Biochemist: The target is segregation and condensation protein B from Actinomycetes.

Target sequence: MDALEEELALFADPELDGALEALLLVVDAPTEADALALALDQPVARVRSSLVRLSREYTEAGRGIDLRHVGGGWRFYTRETYAPYVERLLLDGQRAKLTRAALETLAVIAYRQPVTRARVSAVRGVNCDGVLRTLVSRGLVQEAGIDGATQGTLFRTTELFLERLGLSSVEDLPPLAPLLPDVDSIDDM

Starting binder: MDDDDDDDDDESRAKKLRELYFNAFAAFLEEIVEKAKKNGLKSPSSRRSYNFALELLSAYSDQ

Here is the predicted structure of the unmutated complex.
């Protein structure tokens, strides 16, 4: 390889930086410096140096873009400092905040599902009709059939609930059994 | 449901269970938030889990 005899192909530093930024904007996954260099027909060492410098420059200027080398390559991320704004935009048009009552009810269902409305209310000590409707309308809880003993509707969490928490199964929730010796009689009923 | 009109022992157990479920779930949500922060908010699924856990935790701190 005759890099000096092919010096015609070297980008000026601003041109290389701009080209790298354009490529990084359109890639959807971390991309190695080798692949970026191949795409630009530029020496890998120059590309790697520019990526490190760009990353440092974004950070020192407090920019909203964070250029990182993570696992399998280079990628743009949003800077964590601005995460609340990004979160607000991504959640915009969505939802009133859940109340504490709704959260308490969700926790009961998550750990006792499948569970009837009457049993949820017994654990909560209050009527749960309104918060149950809210949890159903938010897609976090669903009806799951009829309890044979009481003929009451059973409730459980949804696949959306699992997906939003990054769980594969409700069994991934922290176990509570060692902490509940006093409640066995409630379960037996 | 008619079987549990009794009273003070059942209500005390229900309160303990309610608090246990609530506190265990809140601690789990805090773990989700910390894990996402350590890994950065680099994927749509990581951002969704972080946002959802924070939404639920904000309800935990309301009185």
């Amino acid at each position: 390889m005759d890099a000096l005899e092919e010096e015609l192909a070297l980008f000026a530093d601003p041109e290389l930086d701009g080209a790298l930024e354009a490529l990084l904007l359109v890639v959807d996954a971390p991309t190695e410096a080798d692949a970026l260099a191949l795409a630009l027909d530029q020496p890998v060492a120059r590309v790697r140096s520019s990526l490190v410098r760009l990353s440092r420059e974004y950070t020192e200027a407090g920019r909203g873009i964070d250029l990182r080398h993570v696992g399998g390559g280079w990628r743009f991320y949003t800077r964590e400092t601005y995460a609340p704004y990004v979160e607000r935009l991504l959640l915009d048009g969505q939802r009133a905040k859940l109340t504490r009552a709704a959260l308490e009810t969700l926790a009961v269902i998550a750990y006792r599902q499948p569970v009837t409305r009457a049993r949820v209310s017994a654990v909560r000590g209050v009527n749960c009709d309104g918060v149950l409707r809210t949890l159903v309308s938010r897609g976090l809880v669903q009806e799951a059939g009829i309890d044979g003993a009481t003929q009451g509707t059973l409730f459980r969490t949804t696949e959306l609930f699992l997906e939003r928490l990054g769980l594969s199964s409700v069994e991934d929730l922290p176990p509570l059994a060692p902490l509940l010796p006093d409640v066995d009689s409630i379960d037996d009923m | 449901m008619d079987d549990d009109d009794d009273d003070d022992d059942d209500e005390s157990r229900a309160k303990k269970l309610r608090e246990l479920y609530f506190n265990a779930f809140a601690a789990f949500l805090e773990e989700i938030v910390e894990k996402a922060k350590k890994n950065g908010l680099k994927s749509p699924s990581s951002r969704r889990s972080y946002n959802f856990a924070l939404e639920l935790l904000s309800a935990y701190s309301d009185q």

Every structure here, and every gain, loss or lack of change, is computed rather than measured.

What does the first step, R18I/K42Y/Y60H in the binder, do?

Structural biologist: R18 hydrogen-bonds to the backbone of target V123 and R124, K42 contacts target R75 and Y77, and Y60 meets target R100 and L103. The swaps are predicted to destabilize the complex, so the starting binder remains our reference, the best design so far. I18 loses its hydrogen bonds, Y42 only grazes target T78, and H60 leaves L103. Any of these losses could contribute.

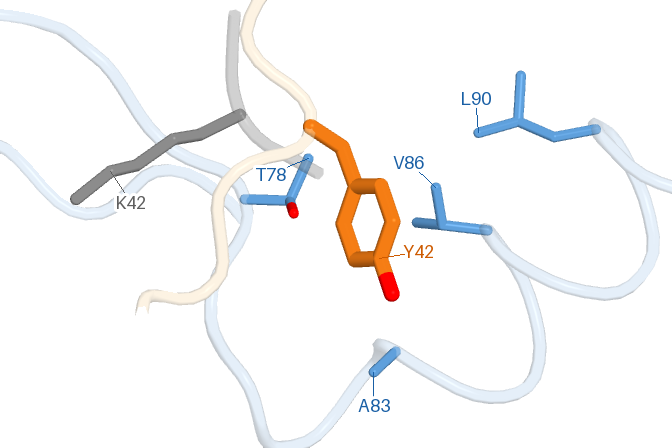
K42Y, with the old side chain in gray, the new one in orange, and target T78, A83, V86 and L90 in blue. Dashes in these pictures mark polar contacts in a single prediction; only those that persist from model to model count as bonds in the text.

Biochemist: What about M1D?

Structural biologist: M1 sits in a loop with no lasting target contact. The modelled interaction is essentially unchanged, and the swap is not kept. D1 finds no partner either. Binder D62 loses its salt bridge to target K97, which suggests that bridge matters little.

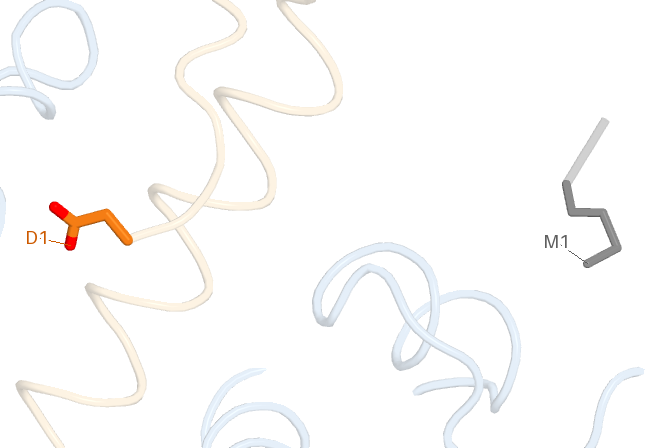
M1D, with no target residue near enough to draw.

Biochemist: And S49T/Y50I/L56T, in the second helix?

Structural biologist: S49 bonds to the backbone of target R164, Y50 touches target E87, and L56 lies against target L98, L103 and L106. The modelled interaction gets much weaker. The variant cannot be placed reliably, so its contacts are unknown. A small, polar threonine may suit those leucines poorly, but its effect is not isolated.

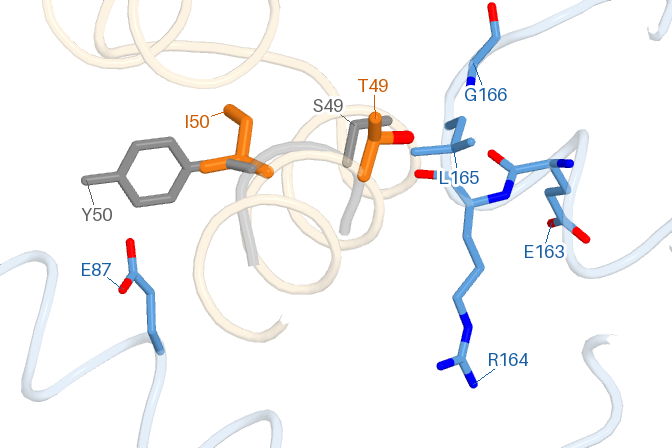
S49T and Y50I, overlaid on the reference pose near target E87, E163, R164 and L165.

Biochemist: How does Y21D/N39Q fare?

Structural biologist: In the first helix, Y21 rests among target A107, V108, Y111, R112, V123 and L176 and hydrogen-bonds to R112, while N39 has no steady partner. This step is predicted to destabilize the complex. No dependable pose emerges, though burying a charge in that largely nonpolar pocket would plausibly be costly.

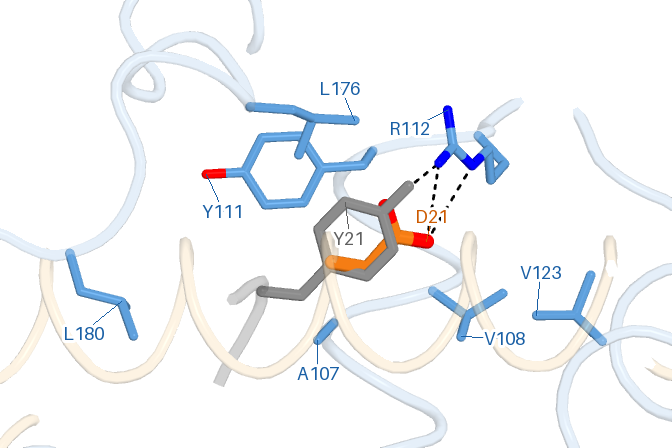
Y21D with target A107, V108, Y111, R112 and L176.

Biochemist: What happens with I32M/Y50M?

Structural biologist: I32 touches target L165, and Y50 touches target E87. The modelled interaction gets weaker. M32 still reaches L165, while M50 loses E87. These contacts do not settle which swap is responsible.

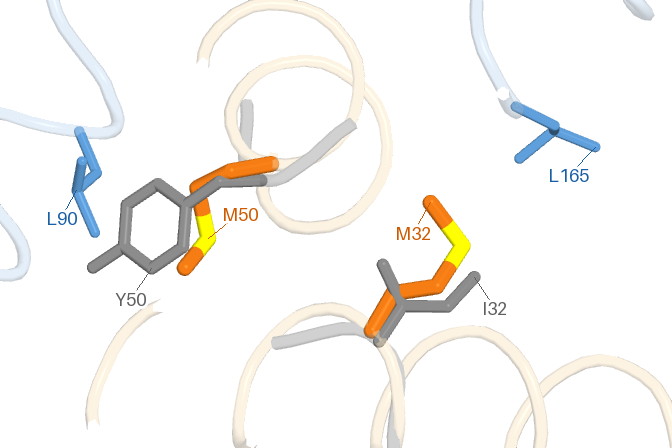
I32M and Y50M with target L90 and L165.

Biochemist: And Y21Q/L41I/A59S?

Structural biologist: Y21 occupies the pocket by target Y111, loop residue L41 has no regular contact, and A59 meets target L103. Together the swaps are predicted to destabilize the complex severely. The binder's placement is uncertain, so I can only suggest that glutamine and serine are too polar for those surfaces.

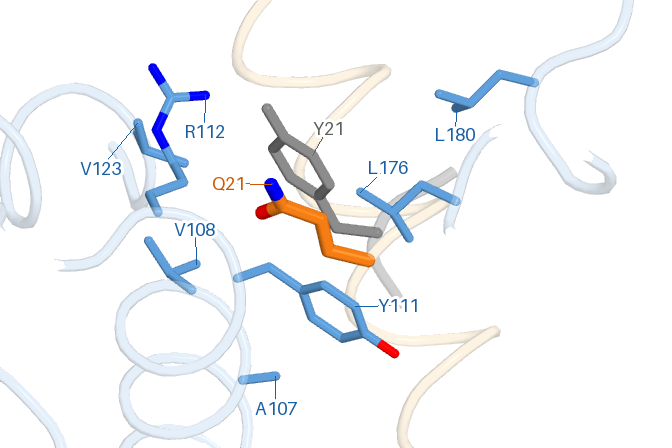
Y21Q with target A107, V108, Y111, R112 and L176.

Biochemist: What does Y21I do?

Structural biologist: It replaces the same tyrosine, with its pocket contacts and hydrogen bond to target R112. The swap is predicted to stabilize the complex, and this variant becomes the reference. I21 keeps target A107, V108, Y111, R112 and L176, giving up V123 and the hydrogen bond. Nonpolar fit apparently matters more here than that bond.

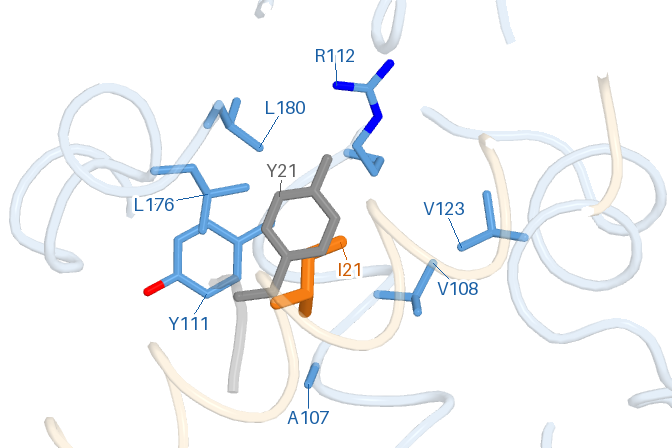
Y21I with target A107, V108, Y111, R112, V123 and L176.

Biochemist: From there, what about F25L/R48H?

Structural biologist: F25, in the first helix, nestles among target L103, A107, Y111, F161, L165 and L173. R48 forms a salt bridge with target E163. The modelled interaction gets weaker. L25 retains only A107, and H48 loses the bridge and just brushes target R164. Either the emptier pocket or the missing charge pair could explain it.

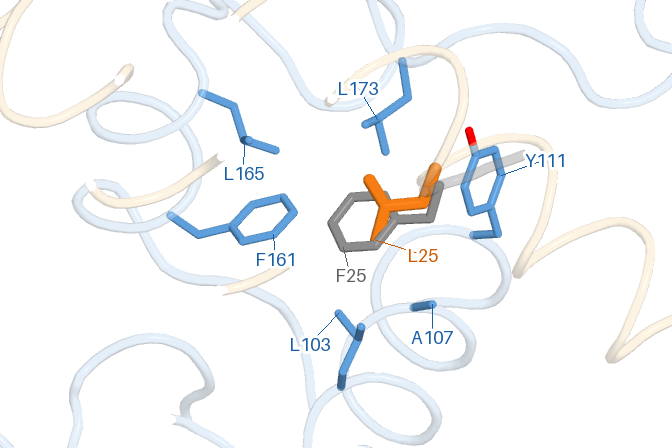
F25L with target L103, A107, Y111, F161, L165 and L173.

Biochemist: How about I32D?

Structural biologist: I32 leans on target L165 from the first helix. The swap is predicted to destabilize the complex greatly. D32 scarcely reaches target R164 and L165, probably because a short, charged side chain makes a poor cover for leucine.

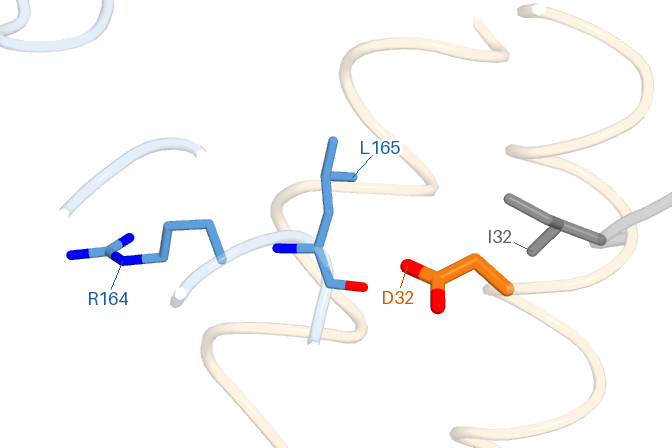
I32D with target R164 and L165.

Biochemist: And L17K/A24L/F25L?

Structural biologist: L17 contacts target R112, V123 and I186, A24 skims target Y111, P174 and L176, and F25 fills its pocket. The modelled interaction becomes far weaker. K17 puts a positive charge beside R112, and L25 again keeps only target A107. L24 packs against target P174, L176 and L179, but repulsion and lost packing likely outweigh any benefit.

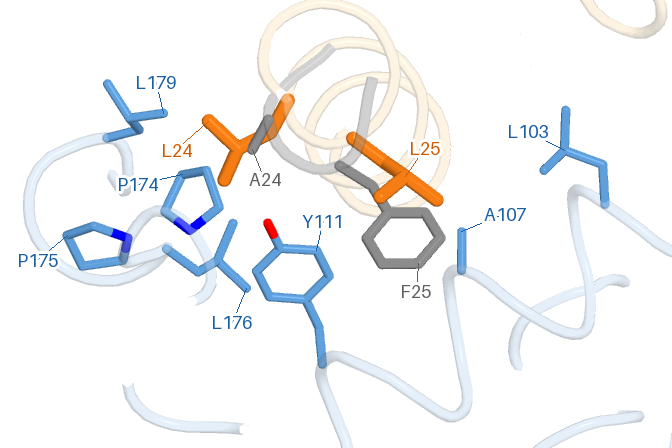
F25L and A24L with target A107, Y111, P174, L176 and L179.

Biochemist: What comes of F28Y/L41A?

Structural biologist: F28 lies on target L165, L167, L173 and P174, and in this reference L41 touches target A83 and E87. Predicted stability stays about level, so the reference stands. Y28 keeps the ring's contacts and adds a hydrogen bond to the L165 backbone. The pose shifts, and binder A41, R47 and Y50 lose contacts, so gains and losses may cancel.

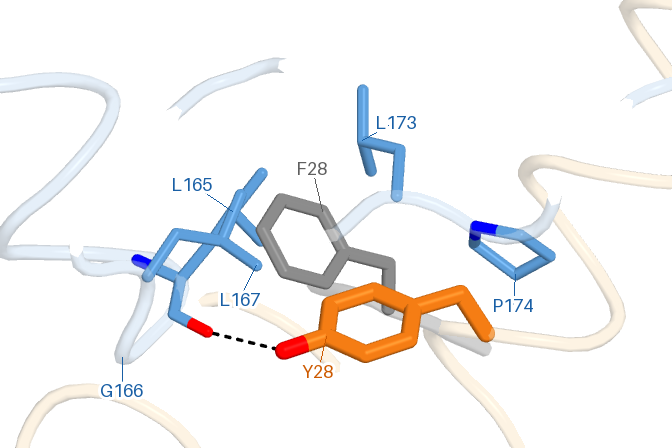
F28Y with target L165, G166, L167, L173 and P174.

Biochemist: What about R13K/S49Q/Y50F?

Structural biologist: R13 grazes target S185 and I186, S49 bonds to the backbone of target R164, and Y50 bonds to target E87. The modelled interaction gets stronger, and all three swaps enter the reference. K13 and F50 have no steady contacts, while Q49 lies along target R164, L165 and G166. Glutamine's longer reach may help, though it is not tested alone. The E87 contact seems dispensable.

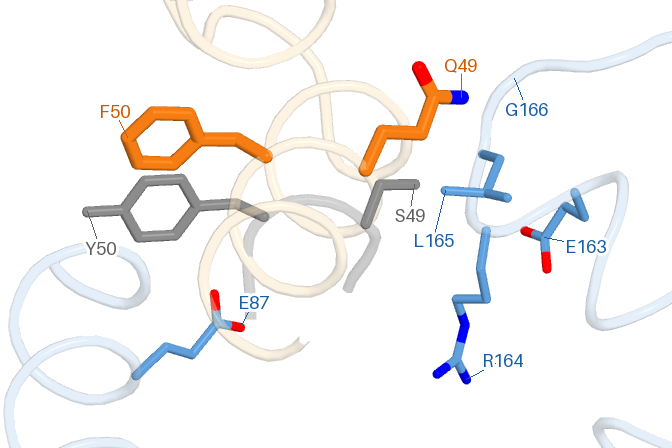
S49Q and Y50F with target E87, E163, R164, L165 and G166.

Biochemist: How does I21L/R47Q/E55Q compare?

Structural biologist: I21 sits in its pocket, R47 touches target P84, and E55 forms a salt bridge with target R138. This combination is predicted to destabilize the complex. L21 loses target A107 and R112, Q47 has no lasting partner, and neutral Q55 cannot form the bridge. Shape and charge may both contribute.

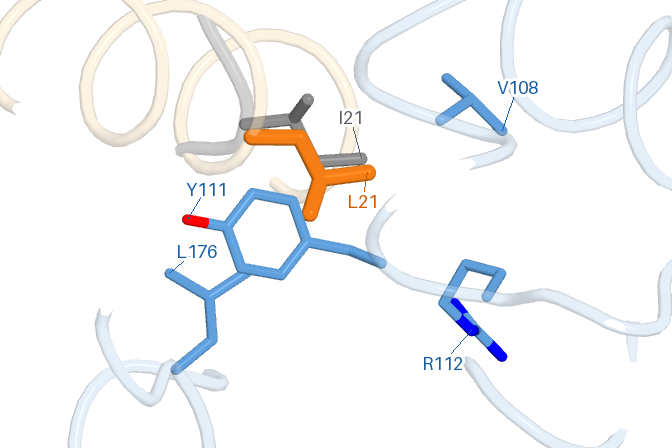
I21L with target V108, Y111, R112 and L176.

Biochemist: And F22L/Y60M?

Structural biologist: F22 rests on target E104. Y60 touches target L103, and its backbone bonds to target R100. The pair is predicted to stabilize the complex and joins the reference. L22 and M60 keep those same contacts, so the gain has no obvious local explanation. Elsewhere, binder R48 now packs against target R164, and binder E55 bonds to the backbone of target L98, perhaps reflecting better seating.

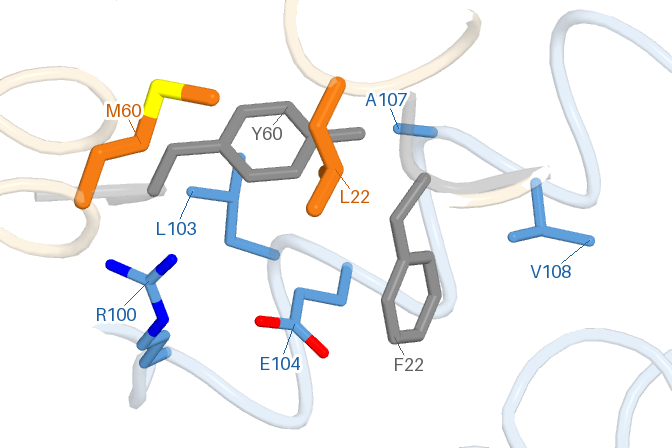
Y60M and F22L with target R100, L103, E104, A107 and V108.

Biochemist: What does I21V/R48F/E55D do?

Structural biologist: I21 occupies the pocket by target V108, while R48 and E55 pair with target E163 and R138, respectively. The modelled interaction gets much weaker. V21 loses target V108 and R112, and both salt bridges disappear. Valine and aspartate are probably too short, and phenylalanine has no charge to offer, but their shares cannot be separated.

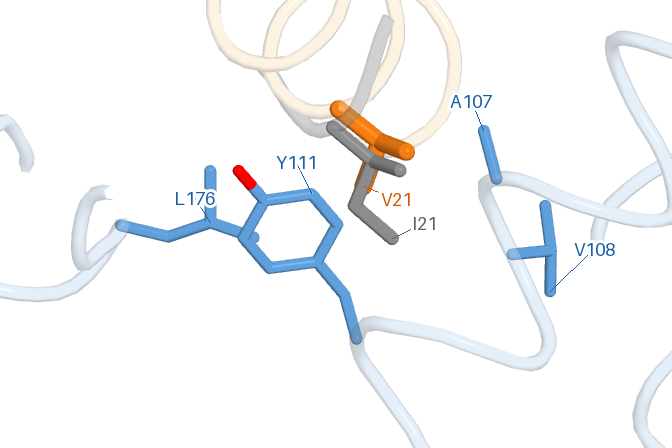
I21V with target A107, V108, Y111 and L176.

Biochemist: What happens with K13R/L22I/L29F?

Structural biologist: In this reference K13 touches target I186, L22 meets target E104, and L29 just reaches target L165. The swaps are predicted to destabilize the complex sharply. R13 loses its contact, I22 keeps E104, and F29 presses on target L103 and L165. Meanwhile binder I21, F25 and F28 lose target R112, L165 and L173, respectively. The added ring may crowd its neighbours, although the other swaps could matter too.

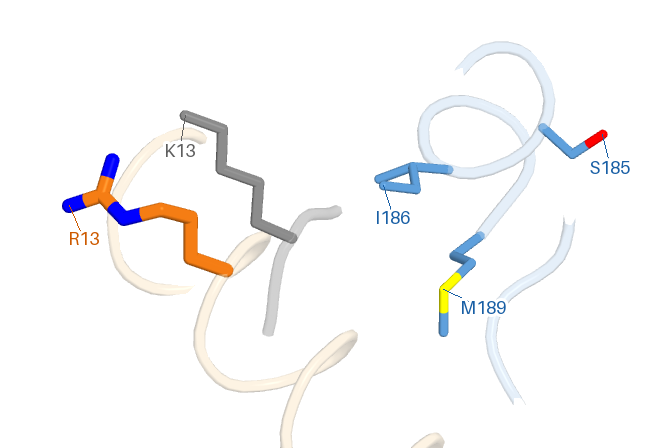
K13R with target S185, I186 and M189.

Biochemist: And F25Y?

Structural biologist: F25 is surrounded by target L103, A107, Y111, F161, L165 and L173. With this swap alone, the modelled interaction gets far weaker. Y25 keeps most of those partners but loses F161, and binder R48 stops packing against target R164. The added hydroxyl likely fits badly in such a nonpolar pocket.

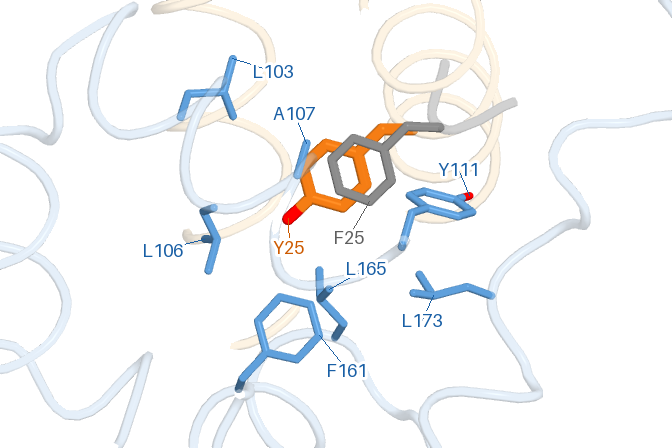
F25Y with target L103, A107, Y111, F161, L165 and L173.

Biochemist: Which design comes out best overall?

Structural biologist: The one carrying R13K/Y21I/F22L/S49Q/Y50F/Y60M. Its modelled interaction is much stronger than the starting binder's, and its interface is predicted with confidence.

Final binder: MDDDDDDDDDESKAKKLRELILNAFAAFLEEIVEKAKKNGLKSPSSRRQFNFALELLSAMSDQ

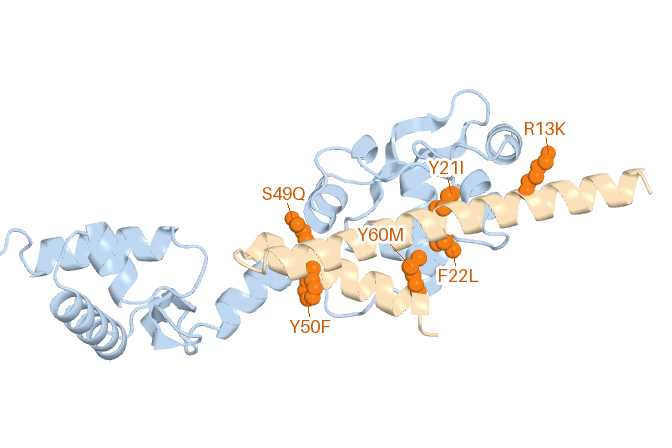
The whole final complex, with the target in pale blue, the binder in pale orange, and side chains that differ from the start as orange spheres.

Biochemist: So what does this target want from a binder?

Structural biologist: The predictions favor a closely fitted nonpolar face on the binder's first helix. Position 21 does best with isoleucine, against target A107, V108, Y111 and L176. Position 25 favors phenylalanine, reaching target F161 and L165. Position 28 lays an aromatic ring on target L167, L173 and P174, with tyrosine apparently tolerated, and isoleucine at 32 covers L165. Binder L17 and R18 add packing and backbone hydrogen bonds around target V123.

On the second helix, the favored design sets F52 against target L140 and L165, and L56, A59 and M60 against target L103. Polar side chains complete this face: binder R48 pairs with target E163, binder E55 with target R138, and binder Q49 bonds to the E163 backbone.

The clearest things to avoid, each predicted from a single swap, are tyrosine at binder position 25 and aspartate at 32. Less directly, the combined swaps argue against polar or smaller residues at 21, leucine at 21 or 25, a positive charge at 17, extra bulk at 29, and giving up the salt bridges at 48 and 55.